# Changing a minibinder against a MIP18 family-like protein

The target is a bacterial MIP18 family-like domain-containing protein, or possibly one domain of it.

Target sequence: MVTEAEVRAVLDHVFHPSFGMSLTALEMVHAVRVSSSSIEVDLVMNCPGCPGAEGALALARRMLHALIGEGAVRLMVLPLVWRPPWE

Starting binder: SFLLRAIRKEIAKVAISNLSEEELKYVIRISEGGIRYYERKGDHEYAQMARDMYEIAREEYERRFENQ

Structure prediction before any mutation:
């Protein structure tokens, strides 16, 4: 069974190219929902001067698909402005 | 670990080469804040990642806008 902890561990290997830090280190992972057949991840990544992270999202999707196998993976970037936890 | 860190740094250098001046200043500010934040939390690995990015972004900023 895939767990939220396993999903977050996978995402900690996915790095935002503009910041050189993982999605989890930047606290961009807003929510994780897991079932026997699906992984859903809500991300908050929008900020002034944050150019796209399309490669990181594609990598995250591939790694989560490898984690769940035949289940569904949904990554959703929420229409919310990201603020680092230290601001 | 050493090789992966070097690869991440090279990817970051390519990524920031396309940033505007304002975007680059933002990256510097965020990276600097991240260093202090993760050092306070005792997360030295995350702090080092922020330091790496700060140095990369500062070097690029100096190259483009301070050493012209």
């Amino acid at each position: 069974m895939v767990t939220e902890a396993e999903v977050r561990a996978v995402l900690d290997h996915v790095f935002h190219p503009s910041f050189g830090m993982s999605l989890t280190a930047l606290e961009m992972v807003h929510a994780v929902r897991v079932s026997s057949s699906s992984i859903e991840v809500d991300l908050v990544m929008n900020c002034p001067g944050c150019p796209g992270a399309e490669g990181a999202l594609a990598l995250a999707r591939r790694m989560l698909h490898a984690l769940i196998g035949e289940g569904a993976v949904r990554l959703m970037v929420l229409p919310l402005v990201w603020r680092p936890p230290w601001e | 670990s050493f090789l992966l860190r070097a690869i991440r740094k090279e990817i970051a250098k390519v990524a920031i080469s396309n940033l505007s001046e304002e975007e680059l200043k933002y990256v510097i500010r965020i990276s600097e804040g991240g260093i202090r934040y993760y050092e306070r939390k005792g997360d030295h690995e995350y702090a080092q990642m922020a330091r790496d990015m700060y140095e990369i972004a500062r070097e690029e900023y100096e190259r483009r806008f301070e050493n012209q």

Every structure and every effect on binding described here is predicted by computation, not measured.

## M53S

Q: Met53, in the binder's third helix, rests against target Ser18 and Phe19. What happens when it becomes a small, polar serine?

A: The change is predicted to stabilize the complex greatly, and this mutant becomes the parent, the design on which further changes are made. Ser53 hydrogen bonds to the backbone of target Phe19. A short hydroxyl side chain probably suits this loop's exposed backbone better than bulky methionine does.

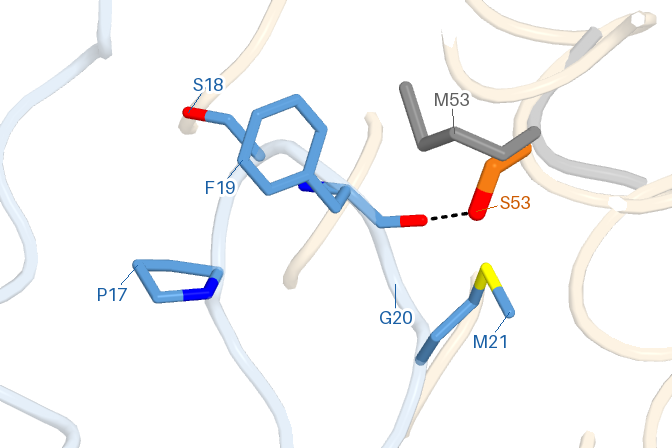
M53S beside target Pro17 to Met21, with the old side chain gray, the new one orange and target residues blue. The close-ups each come from a single predicted structure, whose polar contacts are dashed; the text follows the consensus of the predictions, so the two can differ.

## L19M

Q: Leu19, in a binder loop, touches target Pro51. How does the more flexible methionine fare?

A: It is predicted to destabilize the complex, so leucine stays. Met19 meets target Ser18 instead, while binder Ile11 gains target Pro17. Branched leucine may be the better partner for the Pro51 ring.

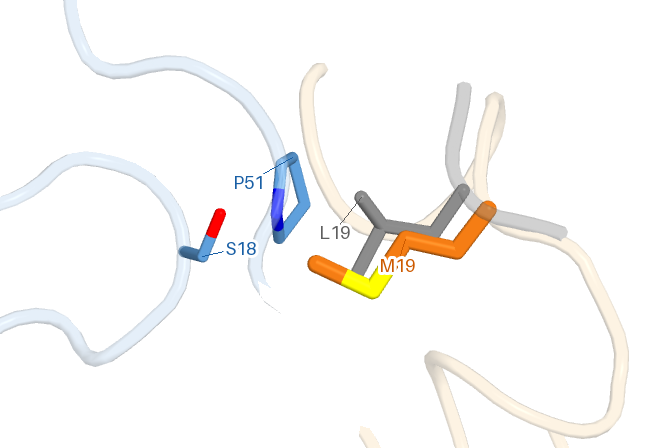
L19M with target Ser18 and Pro51.

## V27M

Q: Val27, in the binder's second helix, sits against target Ser18, Phe19 and Pro51. What does methionine do here?

A: A large destabilization is predicted, and the change is dropped. Met27 keeps target Ser18 and Phe19, but both it and binder Glu23 lose Pro51. The long side chain may fit poorly, though these contacts alone do not explain so large an effect.

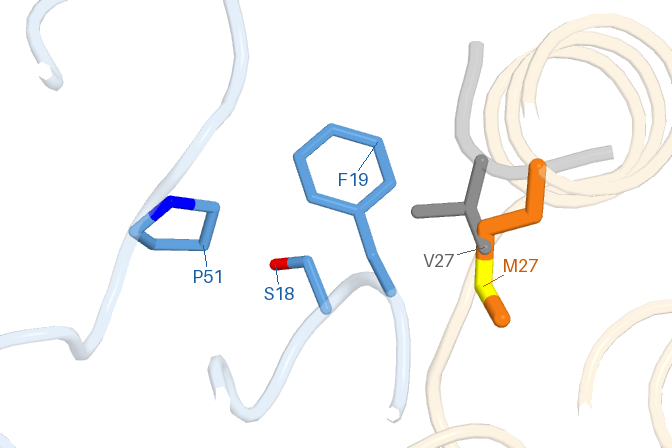
V27M with target Ser18, Phe19 and Pro51.

## G34N

Q: Gly34, in the binder's second helix, only grazes target Trp86. What follows from making it asparagine?

A: This is predicted to destabilize the complex severely, and the parent stands. The mutant cannot be placed reliably on the target. One possibility is that glycine, having no side chain, allows a close approach that asparagine obstructs.

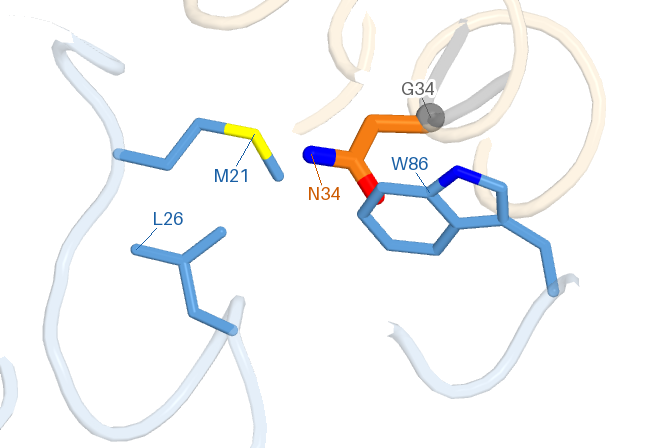
G34N laid onto the parent's pose, with target Met21, Leu26 and Trp86.

## F2L+Y38F

Q: Phe2, in the binder's first helix, has no consistent target contact. Tyr38, in its second, touches target Met21 and Ala25 and hydrogen bonds to the Ala25 backbone. What if they become leucine and phenylalanine, respectively?

A: Together they are predicted to stabilize the complex, and both enter the parent. Leu2 still has no regular partner, Phe38 lies against target Ala25 and Trp86, and binder Ser53 gains packing against target Phe19. Losing the hydroxyl may let the ring settle among nonpolar neighbors, but neither change is tested alone.

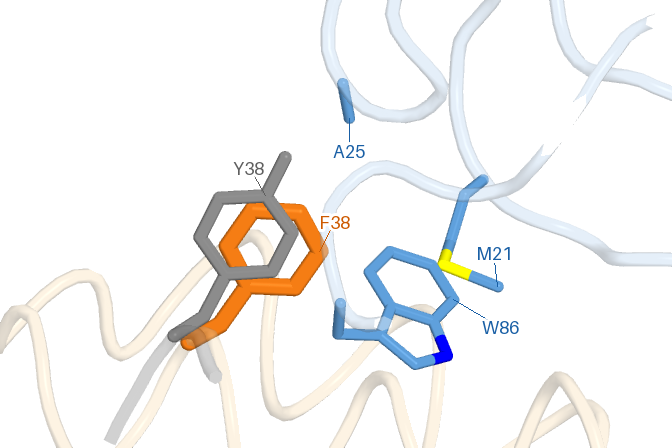
Y38F with target Met21, Ala25 and Trp86.

## S31Y

Q: Ser31, in the binder's second helix, lightly brushes target Phe19 and Met21. How does tyrosine compare?

A: The predicted complex is much less stable, so serine remains. No dependable binding arrangement emerges, leaving no contacts to interpret. The space beside the target loop may be too narrow for an aromatic ring.

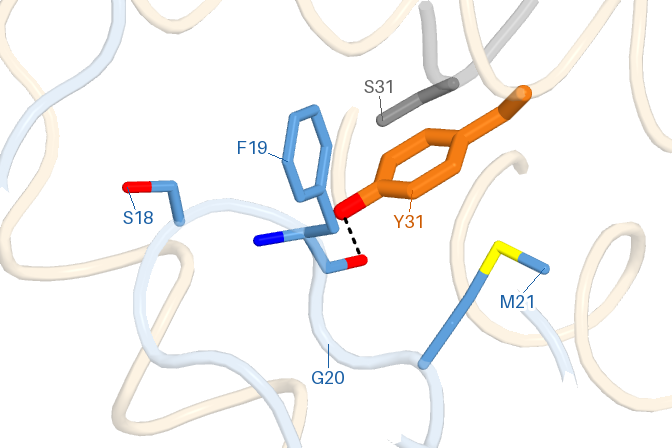
S31Y with target Ser18, Phe19, Gly20 and Met21.

## Y46V

Q: Tyr46, in the binder's third helix, contacts target Asp12 and Ala25 and hydrogen bonds to Asp12. What is the effect of valine?

A: Valine is predicted to stabilize the complex and is carried forward. Val46 rests on target Met21, and binder Glu22 picks up target Gly49. A compact hydrophobic contact may be worth more here than a hydrogen bond that competes with water.

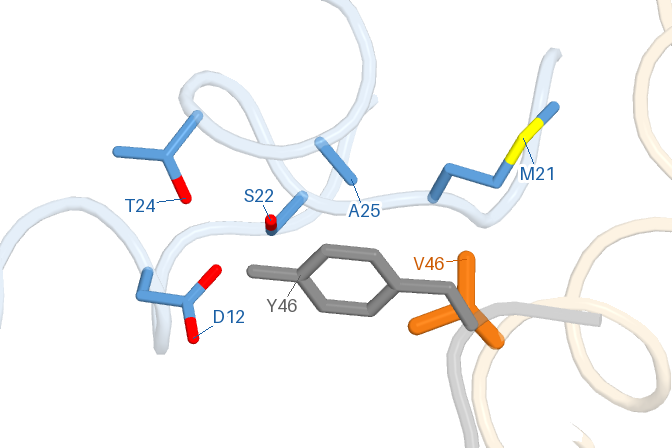
Y46V with target Asp12, Met21 and Ala25.

## R29E

Q: Arg29, in the binder's second helix, forms a salt bridge with target Glu87. What happens when glutamate reverses its charge?

A: Predicted stability hardly moves, and the parent is kept. Glu29 sits near the like charge of target Glu87, while binder Ile30 loses its backbone hydrogen bond to target Trp86 and binder Phe38 loses touch with that tryptophan. The salt bridge seems to contribute little, perhaps because water screens the charges.

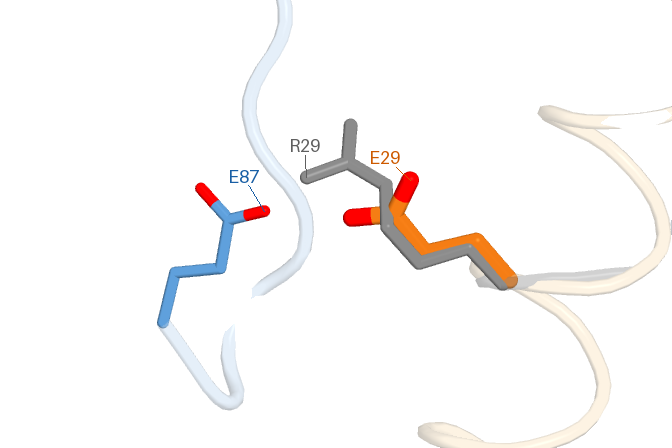
R29E with target Glu87.

## L19P+G33Y

Q: The binder's loop residue Leu19 leans on target Pro51, and its second-helix Gly33 just reaches target Trp86. What comes of proline at 19 with tyrosine at 33?

A: The pair is predicted to destabilize the complex strongly and is discarded. The mutant's position on the target is uncertain. Proline could distort the loop, or tyrosine could crowd the target, but their effects cannot be separated.

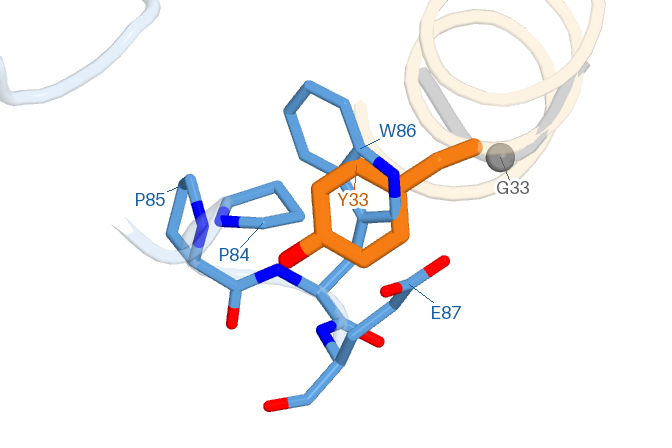
G33Y laid onto the parent's pose, with target Pro84 to Glu87.

## F38N

Q: Phe38, in the binder's second helix, now contacts target Met21, Ala25 and Trp86. How does asparagine do in its place?

A: The prediction is a large loss of stability, so Phe38 stays. The binder docks differently, with Asn38 hydrogen bonding to the backbone of target Gly20. A small amide probably cannot cover the hydrophobic patch that the ring spans.

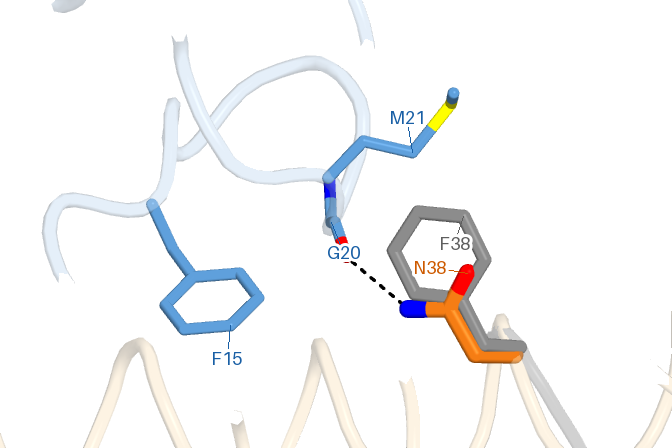
F38N with target Phe15, Gly20 and Met21, the parent laid onto the new pose.

## M49N

Q: Met49, in the binder's third helix, lies against target Phe15. What does asparagine do at this site?

A: It leaves predicted stability about level and is not adopted. Asn49 only skims target Phe15, Phe19 and Gly20. Binder Ile16 gains target Ser18, while binder Ile30 loses its backbone hydrogen bond to target Trp86. The methionine contact therefore appears dispensable.

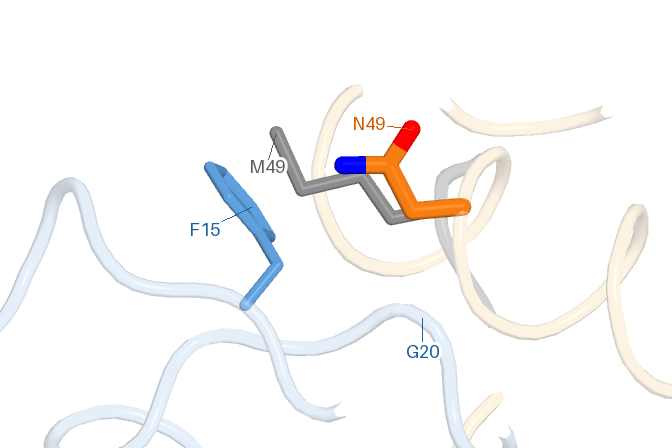
M49N with target Phe15 and Gly20.

## I30W+A50I

Q: Ile30, in the binder's second helix, nestles among target Phe19, Trp82, Pro84 and Trp86, with a backbone hydrogen bond to Trp86. Ala50, in its third, touches target Met21. What if they become tryptophan and isoleucine, respectively?

A: Severe destabilization is predicted, and neither change is kept. No trustworthy placement is found for this mutant. Both changes add bulk where the surfaces already meet, so crowding is plausible, and either could be responsible.

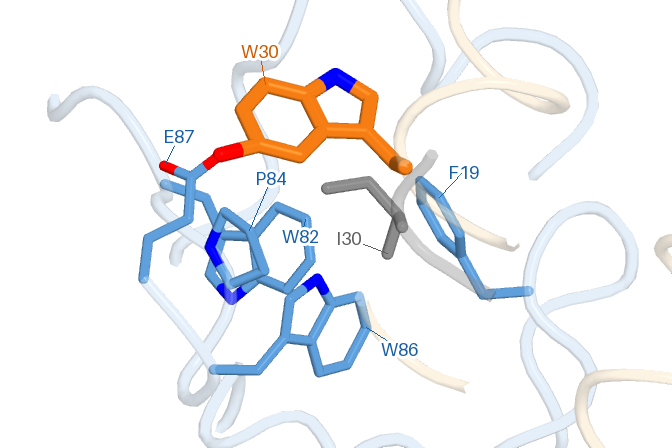
I30W with target Phe19, Trp82, Pro84 and Trp86.

## G33L

Q: Gly33, in the binder's second helix, makes only glancing contact with target Trp86. How does leucine fare?

A: The change is predicted to be roughly neutral, and the parent stands. Leu33 lies against target Trp86, but binder Arg29 loses its salt bridge, and binder Ile30 loses target Pro84 and the backbone hydrogen bond to Trp86. Gains and losses may cancel.

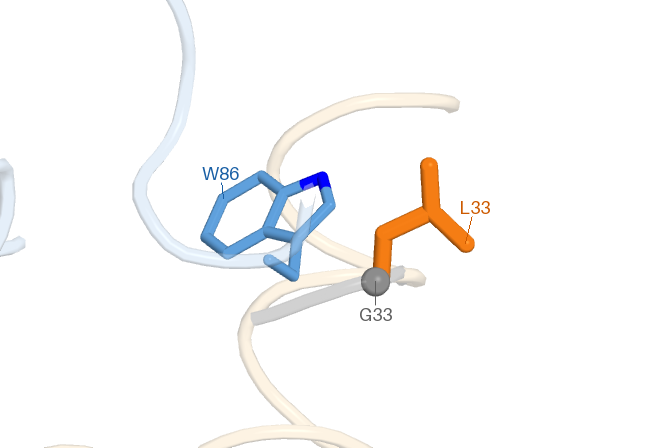
G33L with target Trp86.

## V27L

Q: Binder Val27 still meets target Ser18, Phe19 and Pro51 from the second helix. What about leucine, one carbon larger?

A: The modelled complex is about as stable as before, and valine is retained. Leu27 keeps target Ser18 and Phe19 but not Pro51. Binder Glu23 shifts from target Pro51 to Gly49, and binder Ile16 and Met49 gain target Ser18 and Met21, respectively. Since V27M also gives up Pro51, leucine's branched shape or these added contacts may account for the difference.

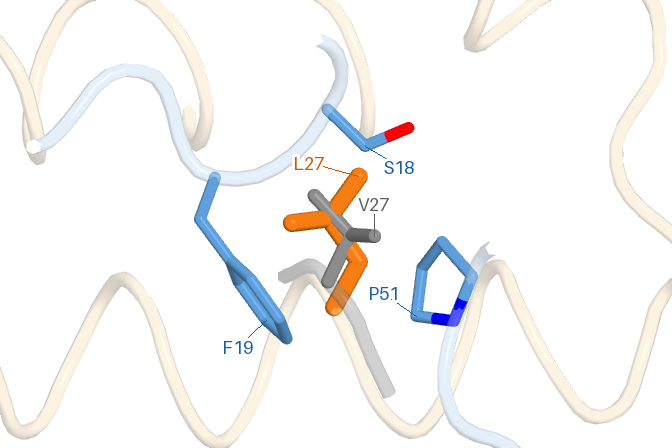
V27L with target Ser18, Phe19 and Pro51.

## G34M

Q: Gly34, in the binder's second helix, now lightly touches target Met21 and Trp86. What does hydrophobic methionine bring?

A: It is predicted to destabilize the complex greatly, so glycine stays. Met34 reaches target Phe19, Met21 and Trp86, and binder Glu23 and Tyr26 gain target Pro48. However, binder Leu19 and Glu23 lose target Pro51, and binder Glu22 loses target Gly49. The side chain may act as a wedge that shifts the helix.

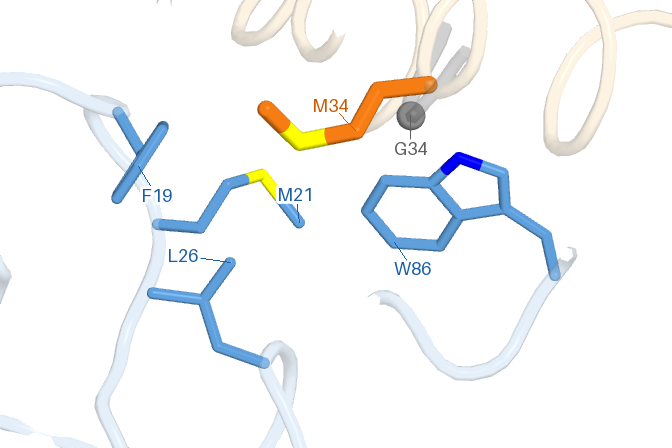
G34M with target Phe19, Met21, Leu26 and Trp86.

## V27I+G34M

Q: In the binder's second helix, Val27 contacts target Ser18, Phe19 and Pro51, while Gly34 grazes target Met21 and Trp86. What happens when isoleucine at 27 accompanies methionine at 34?

A: Predicted stability falls steeply, and the parent is unchanged. Ile27 touches target Ser18, Phe19 and Gly49, and Met34 touches target Phe19, Met21, Leu26 and Trp86. Binder Glu22 loses target Gly49, while target Trp86 loses its contact with binder Phe38 and its hydrogen bond with binder Ile30. G34M alone could explain the result, leaving the effect of V27I unknown.

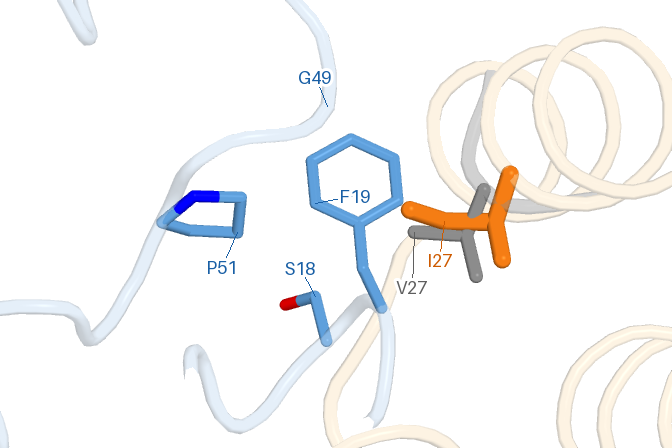
V27I with target Ser18, Phe19, Gly49 and Pro51.

## G34I

Q: How does branched isoleucine compare with the binder's second-helix Gly34, just within reach of target Met21 and Trp86?

A: It too is predicted to destabilize the complex strongly and is set aside. Ile34 presses on target Met21 and Trp86. Binder Tyr26 trades target Cys50 for Pro48, and binder Glu22 and Val27 lose target Gly49 and Pro51, respectively. With asparagine, methionine and isoleucine all faring poorly, lack of room is a likelier cause than polarity.

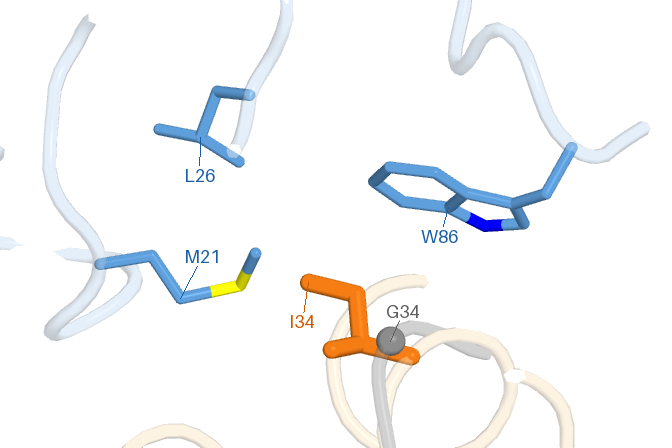
G34I with target Met21, Leu26 and Trp86.

## The final design and what the target favors

The best design carries F2L+Y38F+Y46V+M53S. It is predicted to form a far more stable complex than the starting binder, with a confidently modelled interface.

Final binder: SLLLRAIRKEIAKVAISNLSEEELKYVIRISEGGIRYFERKGDHEVAQMARDSYEIAREEYERRFENQ

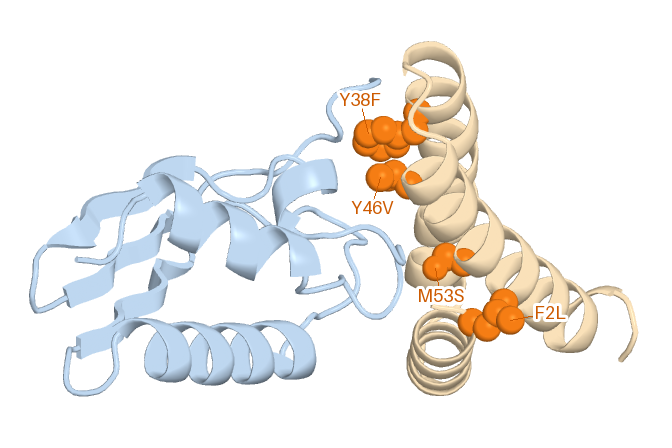
The whole final complex, with the target pale blue, the binder pale orange and side chains that differ from the start as orange spheres.

The predictions favor a largely hydrophobic second helix laid across the target's loops. Binder Tyr26 and Val27 cover target Phe19 and the stretch from Cys47 to Pro51, while binder Ile30, Tyr37 and Phe38 gather around target Trp86. The roles of binder Tyr26, Ile30 and Tyr37 rest on contacts, since none is changed alone.

In the binder, the favored choices are valine or leucine at 27, a nonpolar ring at 38 and leucine at 19. The third helix does best with compact side chains: valine at 46 against target Met21, and serine at 53, which in the final model hydrogen bonds to the backbone of target Ser18, Phe19 and Gly20. Binder positions 29 and 49 appear tolerant, and 33 accepts leucine.

The predictions argue against methionine at binder position 19 or 27, tyrosine in place of the small Ser31, and asparagine at 38. Most consistently, they favor keeping glycine at 34, where added contacts seem to come at the expense of the fit elsewhere.